The site on the bacterial protein aegerolysin poses a problem of mixed chemistry. Its strands and loops expose aromatic rings beside acidic and basic side chains and open backbone groups, so a binder must cover nonpolar surface while compensating the polar groups it takes out of water. The binder here is an antibody Fv. No experiments lie behind what follows: structures and binding effects alike are computational predictions.

Target sequence: MAYAQWAEFTINPVNCSVTLKNVVLHWGKFYIGSKDNQISPDTLEGKVIKNGESYTFGACARENASSGTEGSFDLYDGETKIGNYYWDCPWGSKTRRSTWMRGSDAYMAWPIGANLNSDALGNITFRVVYRG

Starting Fv: VH: QVQLQQSGPRLVRPSQTLSLTCAISGDSITNQAVYWSWIRQSPSRGLEWLGRTSAKVPGVNDYAVSVKSRITVNPDTSRNQFTLQLNSVTPEDTALYYCAREETNPESGGRIGFHYWGQGTLVTVSS VL: QSALTQPASVSGSPGQSITISCTGTSSDGVSIDYVNWYQQHPDKAPKVLLYEVSKRPSGVSSRFSGSKSGNTASLTISGLQAEDQADYHCSSYTRDTLAVFGGGTKLTVL

Here is the predicted structure of the unmutated complex.
């Protein structure tokens, strides 16, 4: 199966632990490993990624449907919101979006690698560094 | 229980801006799982989706091609409401305007339409 | 000219089953997999009957059912009742996630 619309997220905490919260899927499906290995938002919600670890999951279009993928998630360290990430990888001509909204100045965090010019957003890395 | 309450003027002159407000109760405009839309209805064109906004990710708006150059939909998080502004109106913009909450399916990740609607506001554009 | 085509009107007698069609055009990129159906009585806002082709929200009678074949979604109302007399709208989404509505169908119960 070909999935032309996808985004794959890798989260790398440094000097902190990062929890996925408020995981929302507006379009498509989540996956781990293969795009054929669908997971629910519940698998991701509350997932803790410890300092020095790496966690990778993705989102893609659904099989048998003319769709892309769209959604968001928050990154937290305990009760502190690090930020919110939003993506939109449409099947049509609509502008692709990759947007990070900072939640706390105590962290250096931003997504790197999103491709806004092609079908897939591609591989997006979040290096999340506690600085304060 | 989610309720949407509309307000705004019912008569607008040609070339002016049509402005409507939708107040939300029983939910927050910052709800990550939904979008907030405006839809209008006229005898000649039936139901016509105009646009949407999300307060959770500012600047994420989508507009129907037919009105894209004239429309703005804005959230107001402090008042838990969202607005429609449609510039440079003509008599063809005369319609019954609705706000609605646009739902997603939390299990399948798809958009599933509009399950909560405002009461409607009939806006007449004439001199 | 909507990207979703519905018949302008249909009619039936109490107790009969009727079907209302909603046909997408491939040129507009409208997916029939996301079709929603709404019932609208006079002077009322639309009320959702079905979403994702065939799913019923809580509180909607099992007399309302949905299906698809090819590029056409269908709403079937079984055991037609006087209160079913209303306008019926289908809607779906383009590949750019823009919502679109069909032209609407007036159902008359004879």
């Amino acid at each position: 199966m070909a999935y032309a619309q996808w985004a794959e997220f890798t989260i790398n905490p440094v000097n902190c632990s990062v929890t996925l919260k408020n995981v929302v899927l507006h379009w498509g499906k989540f996956y781990i490993g293969s795009k054929d290995n669908q997971i629910s938002p519940d698998t991701l919600e509350g997932k803790v990624i410890k300092n020095g670890e790496s966690y990778t999951f993705g989102a893609c279009a659904r099989e048998n449907a003319s769709s892309g993928t769209e959604g968001s998630f928050d990154l937290y360290d305990g009760e502190t919101k690090i930020g919110n990430y939003y993506w939109d990888c449409p099947w049509g001509s609509k502008t692709r979006r990759s947007t990070w909204m900072r939640g706390s100045d105590a962290y250096m965090a931003w997504p790197i690698g999103a491709n806004l010019n092609s079908d897939a957003l591609g591989n997006i890395t979040f290096r999340v560094v506690y600085r304060g | 229980q989610v309720q949407l309450q509309q307000s705004g003027p019912r008569l607008v002159r040609p070339s002016q801006t049509l402005s409507l407000t939708c107040a939300i109760s029983g939910d927050s405009i910052t709800n990550q799982a939904v979008y907030w839309s405006w839809i209008r209805q006229s005898p000649s064109r039936g139901l016509e989706w105009l646009g949407r906004t999300s307060a959770k990710v500012p600047g994420v708006n989508d507009y129907a091609v037919s009105v894209k150059s004239r429309i703005t939909v804005n959230p107001d998080t402090s008042r838990n409401q969202f607005t429609l502004q449609l510039n440079s109106v003509t008599p063809e913009d005369t319609a019954l305007y609705y706000c609605a909450r646009e739902e997603t399916n939390p299990e399948s990740g798809g958009r599933i339409g509009f399950h909560y609607w405002g009461q409607g506001t009939l806006v007449t554009v004439s001199s | 000219q909507s990207a979703l085509t519905q018949p302008a009107s249909v009619s039936g007698s109490p107790g009969q089953s009727i079907t209302i069609s909603c046909t997408g055009t491939s040129s507009d990129g409208v997916s029939i997999d996301y079709v929603n159906w709404y019932q609208q009585h006079p002077d009322k806002a639309p009320k959702v009957l079905l979403y994702e082709v065939s799913k019923r929200p809580s509180g909607v009678s099992s007399r309302f059912s949905g299906s698809k074949s090819g590029n056409t979604a269908s709403l079937t109302i079984s055991g037609l009742q006087a209160e079913d007399q209303a306008d019926y709208h289908c809607s779906s989404y383009t590949r750019d996630t823009l919502a679109v509505f069909g032209g609407g169908t007036k159902l008359t119960v004879l």

The prefixes H: and L: mark the binder's heavy and light chains, and residues without a prefix belong to the target. Numbering runs sequentially along each chain, without an antibody numbering scheme. Each design is built from, and compared with, the best one so far, called the working design.

## Design 1: A glycine in CDR-H3

The predicted effect of H:G110L on binding, judged against the starting design, is a reduction. H:G110 only grazes H26 and W27, yet with leucine there the complex cannot be modelled reliably. Glycine fits tight spaces and allows unusual backbone angles, and the loop may need either property. The starting design stays as the working design.

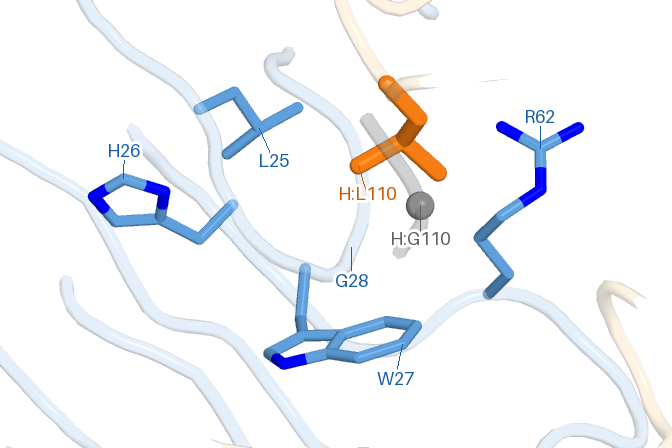
H:G110L is shown with the old side chain in gray, the new one in orange, and target residues including H26, W27 and R62 in blue. Here and below, any dashes link polar atoms that lie close in one sampled model; only those that persist from model to model count as bonds in the text.

## Design 2: CDR-H1 and CDR-H2

For the H:Q32L+H:N61Y variant, the predicted strength of binding grows. In CDR-H1, leucine keeps the glutamine's contact with N22 and its backbone hydrogen bond to H26, but loses V24. In CDR-H2, H:Y61 bonds to target R97 through its backbone, just as the asparagine does. These contacts do not explain the gain, and neither mutation can be credited alone. Both enter the working design.

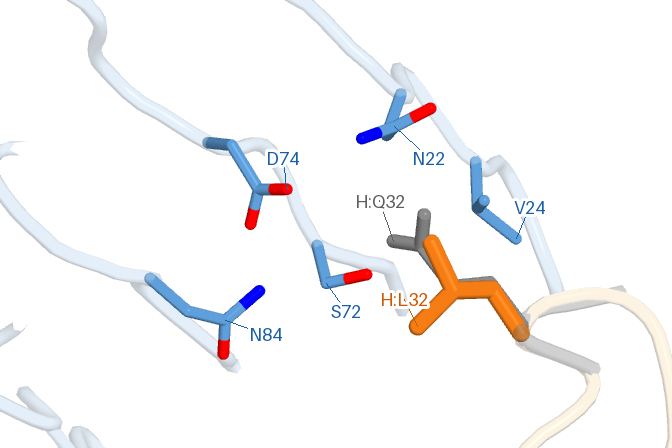
H:Q32L is shown with target residues N22, V24 and N84.

## Design 3: Two hydroxyl groups

The H:T104I+L:Y34F variant is expected to show far weaker binding than the working design. Beforehand, H:T104 in CDR-H3 rests against H26, and L:Y34 in CDR-L1 against W27 and S67. Afterwards the binder has no dependable placement. Each mutation removes a hydroxyl, and isoleucine also adds bulk, so lost polarity or crowding could be responsible. The pair is dropped.

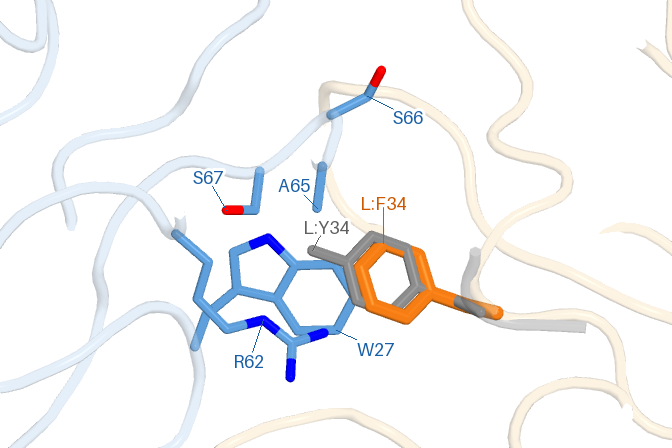
L:Y34F is shown with target residues W27, A65 and S67.

## Design 4: An aspartate in CDR-L3

With L:D96S, predicted binding deteriorates sharply relative to the working design. The aspartate lies against G92 and K94 and hydrogen-bonds to the backbone of S93 and K94. Serine is shorter and uncharged, and the variant yields no trustworthy complex. In this setting the carboxylate probably secures CDR-L3 to the target loop, and it is retained.

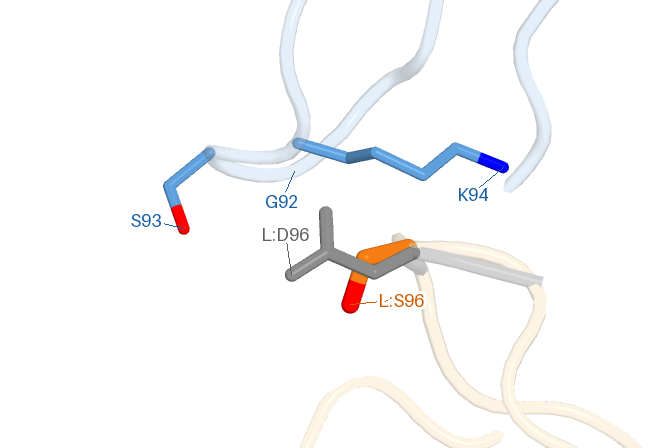
L:D96S, laid onto the earlier design's pose, is shown with target residues G92, S93 and K94.

## Design 5: Three separate loops

In the presence of H:L32Q+H:S54L+L:R95K, modelled binding to the target appears enhanced. H:Q32 regains V24 and hydrogen-bonds to the backbone of N22. In CDR-H2, where H:S54 has no lasting contact, leucine reaches Y86. In CDR-L3, lysine keeps the arginine's contact with W91 and its backbone bond to G92, though it no longer packs against G92.

Elsewhere, H:G110 and H:R111 form backbone-to-backbone bonds with L25 and H26, while H:T104 stops packing against H26 and H:R52 approaches the similarly charged K94. Covering an aromatic ring with leucine is a plausible source of the gain, but its share is not isolated. All three mutations are carried forward.

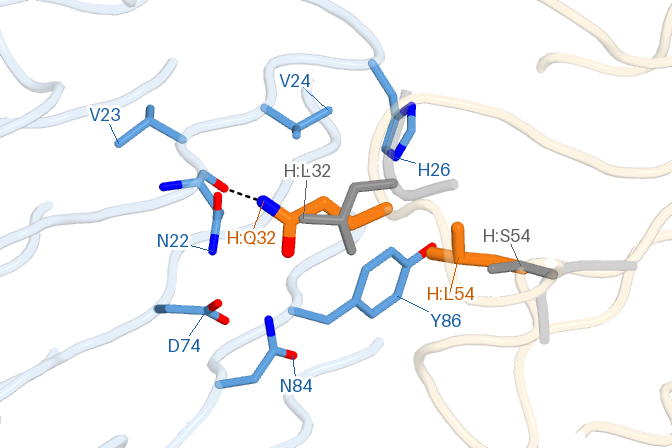
H:L32Q and H:S54L are shown with target residues N22, V24, H26 and Y86.

## Design 6: A ring in CDR-H3

The computed effect of H:T104Y on binding is a reduction. In the working design the threonine hydrogen-bonds to H26, whereas tyrosine lies against V24 and L25. The backbone bonds of H:G110 and H:R111 disappear, as does the contact of L:Y34 with A65. The larger ring seems to displace the loop from the target strand, costing more than the new packing returns. Threonine stays.

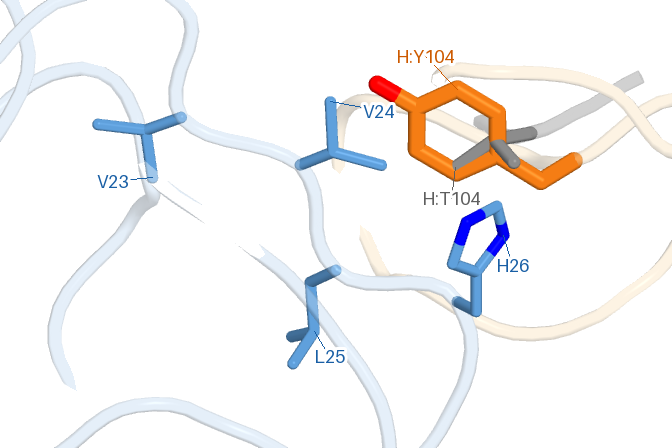
H:T104Y is shown with target residues V24, L25 and H26.

## Design 7: A charge reversal

For the L:K95E variant, the predicted strength of binding shrinks. Glutamate keeps the W91 contact and the backbone bond to G92, and even adds packing against G92, so the local contacts offer no explanation. The cost may be indirect: CDR-H3 gains a backbone bond from H:G109 to G28 but loses those to L25 and H26. The working design keeps lysine.

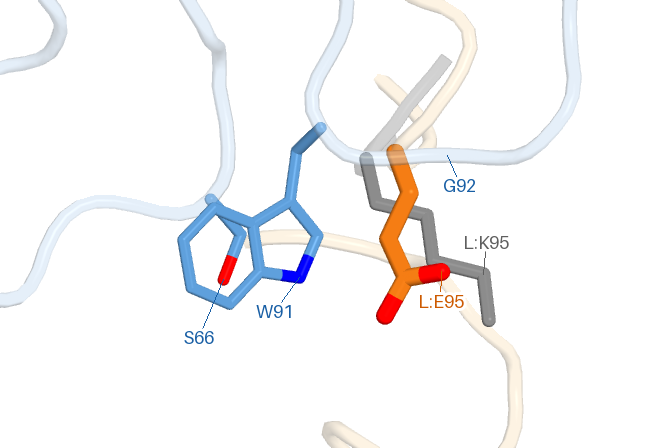
L:K95E is shown with target residues S66, W91 and G92.

## Design 8: Three long polar side chains

The H:Q32H+H:R111I+L:K95W variant is predicted to bind far more weakly than the working design. The outgoing H:Q32 touches N22 and V24, H:R111 lies on W27 and forms a salt bridge with E70, and L:K95 touches W91. No reliable arrangement emerges for the variant. Rings and a branched side chain may fit poorly where flexible ones sit, but the blame cannot be divided. None is kept.

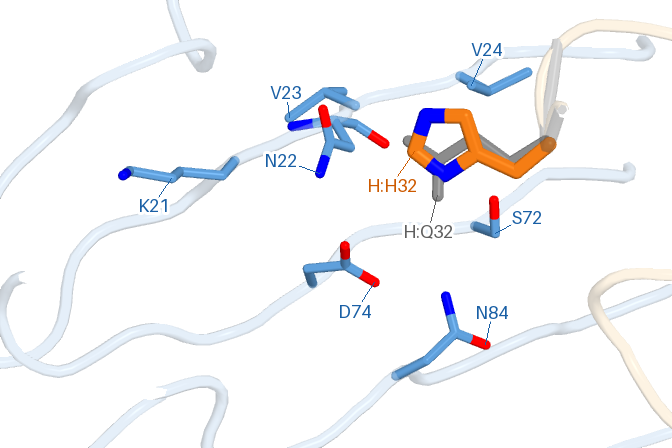
H:Q32H, laid onto the earlier design's pose, is shown with target residues N22, V24 and N84.

## Design 9: A lysine in CDR-H2

In the presence of H:K56F, computed binding appears enhanced. The lysine pairs with D74 in the starting design, but in the working design it merely sits near K81, another positive charge. Phenylalanine instead settles against N84 and M101, probably both relieving repulsion and burying surface. H:G59 also gains a backbone bond to target R97, while CDR-L3 gives up contacts with G92 and S93. The mutation joins the working design.

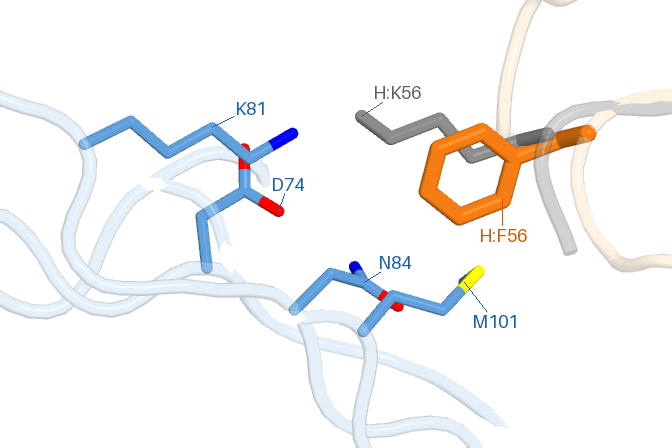
H:K56F is shown with target residues D74, K81, N84 and M101.

## Design 10: Around target W27

With H:R111Q+L:Y34F+L:T97R, modelled binding appears enhanced. H:Q111 surrenders the salt bridge with E70 but stays on W27 and hydrogen-bonds to both the backbone and side chain of H26. L:F34 trades W27 for A65. In CDR-L3, L:T97 touches W27 and bonds to K94; the longer arginine keeps W27, reaches P90, bonds to the S67 backbone and forms a salt bridge with D88.

H:Y35 also gains a hydrogen bond to W27, and H:R52 is no longer close to K94, although H:V57 loses M101. The new polar contacts plausibly outweigh the losses, with no single mutation shown to be responsible. All three are carried forward. The acceptance of L:Y34F here casts suspicion on H:T104I in design 3, though the surroundings differ.

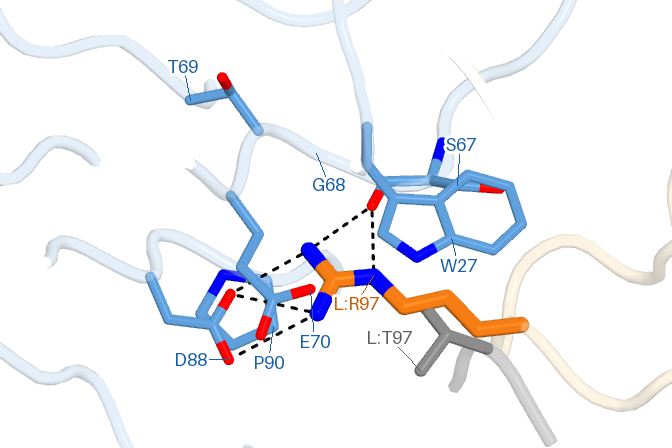
L:T97R is shown with target residues W27, S67, D88 and P90.

## Design 11: Neighbors in CDR-L3

The predicted effect of L:K95T+L:D96Q on binding, judged against the working design, is about neutral. The lysine's backbone bond to S67 gives way to a threonine contact with S66. L:D96, which now lies against W91 and bonds to K94 through its backbone, becomes a glutamine that only brushes both. The contrast with design 4 suggests that the loop now depends less on this aspartate, or that glutamine replaces it better than serine does. The working design is unchanged.

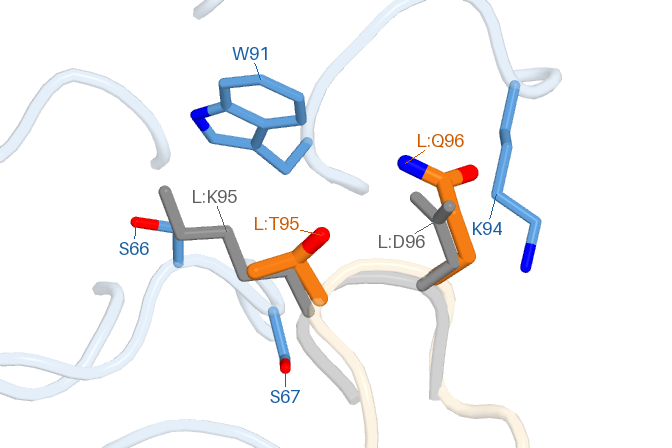
L:K95T and L:D96Q are shown with target residues S66, S67, W91 and K94.

## Design 12: Side-chain size

For the H:F56I+H:G109A+L:T94G variant, the computed strength of binding shrinks. H:F56 now covers Y86 and M101, whereas isoleucine scarcely reaches M101. H:A109 touches L25 and P41 in place of the glycine's backbone bond to R62. In CDR-L3, L:G94 lacks the threonine's backbone bond to S67. H:Q111 gains packing against H26, but L:R97 loses P90. Any of these losses could contribute, and the set is discarded.

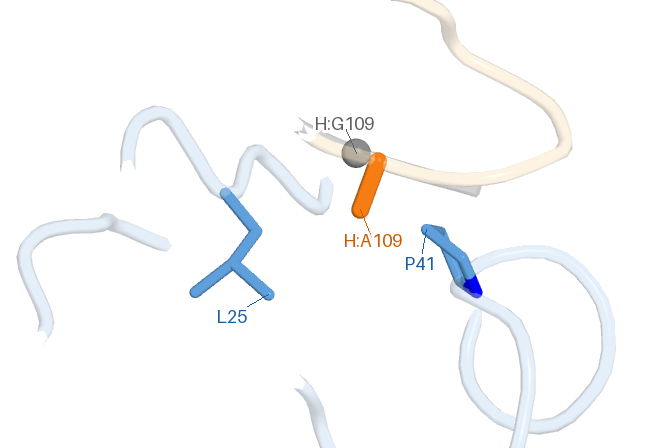
H:G109A is shown with target residues L25 and P41.

## Design 13: Uncharged polar groups

The H:F56Y+L:S31N+L:K95S variant is expected to show binding on par with the working design. Tyrosine keeps M101 and exchanges the Y86 contact for a hydrogen bond to S72. In CDR-L1, L:N31 skims N64 and A65 just as serine does. L:S95 touches S66 instead of bonding to S67, and H:Q32 loses a hydrogen bond to N84. The exchanges seem to cancel, and none is adopted.

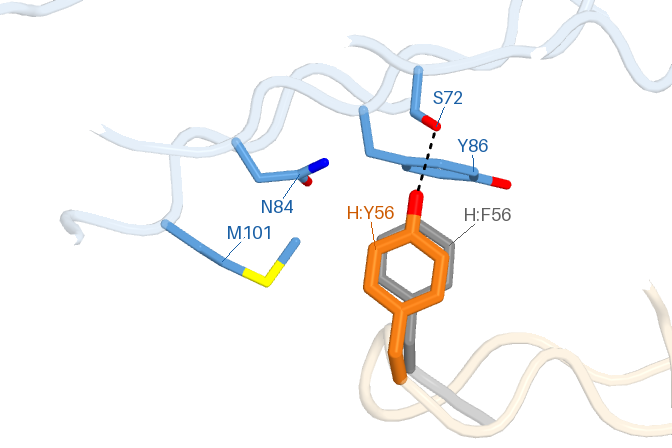
H:F56Y is shown with target residues S72, Y86 and M101.

## Design 14: Two asparagines

With H:Y35N+L:R97N, predicted binding deteriorates greatly relative to the working design. H:Y35 in CDR-H1 lies against H26 and hydrogen-bonds to W27 and E70, while L:R97 spans W27, S67, D88 and P90. The variant cannot be placed on the target with confidence. Asparagine is probably too short for one or both roles, and the working design stands.

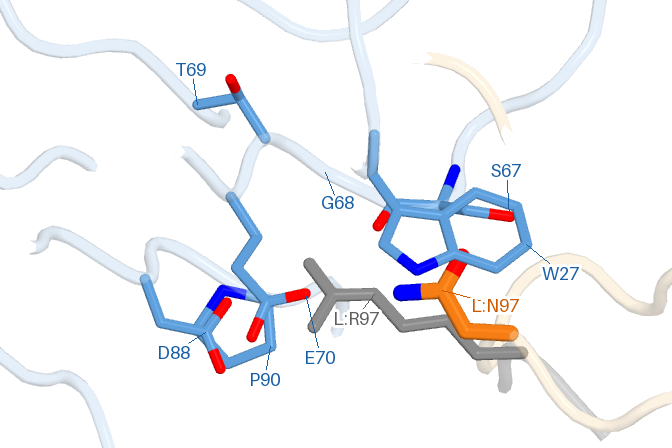
L:R97N, laid onto the earlier design's pose, is shown with target residues W27, S67, D88 and P90.

## What this target wants

The best overall is design 10, which differs from the start by H:S54L+H:K56F+H:N61Y+H:R111Q+L:Y34F+L:T97R. Its predicted binding is far better than that of the start, and its interface is modelled with confidence.

Final Fv: VH: QVQLQQSGPRLVRPSQTLSLTCAISGDSITNQAVYWSWIRQSPSRGLEWLGRTLAFVPGVYDYAVSVKSRITVNPDTSRNQFTLQLNSVTPEDTALYYCAREETNPESGGQIGFHYWGQGTLVTVSS VL: QSALTQPASVSGSPGQSITISCTGTSSDGVSIDFVNWYQQHPDKAPKVLLYEVSKRPSGVSSRFSGSKSGNTASLTISGLQAEDQADYHCSSYTKDRLAVFGGGTKLTVL

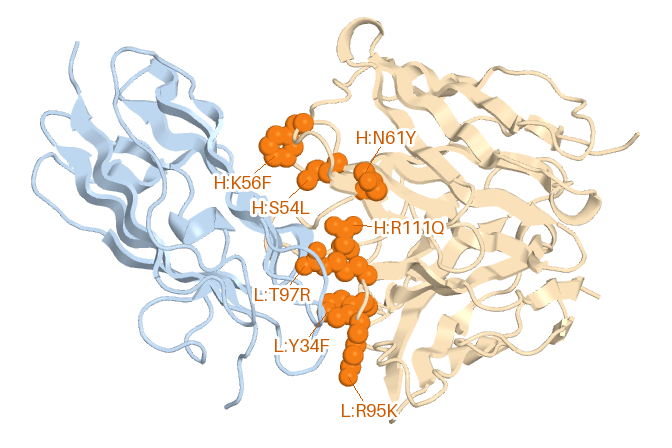
The whole final complex is shown with the target in pale blue, the binder in pale orange, and side chains that differ from the start as orange spheres.

The predictions favor surrounding H26 and W27 with side chains that both pack and hydrogen-bond: tyrosine at H:35, glutamine at H:111, and an arginine at L:97 that reaches D88. Over Y86 and M101 they favor a nonpolar CDR-H2, with leucine at H:54 and an aromatic ring at H:56 in place of a positive charge near K81. CDR-H3 meets L25 and R62 through its backbone and fares best with small residues, namely threonine at H:104, glycine at H:110 and, less certainly, glycine at H:109.

They disfavor added bulk at those CDR-H3 positions, glutamate at L:95, and shortening H:Y35 and L:R97 together. Small neutral polar residues appear acceptable at L:95. At L:96, aspartate remains the cautious choice, since serine is very costly in one setting while glutamine is tolerated in another.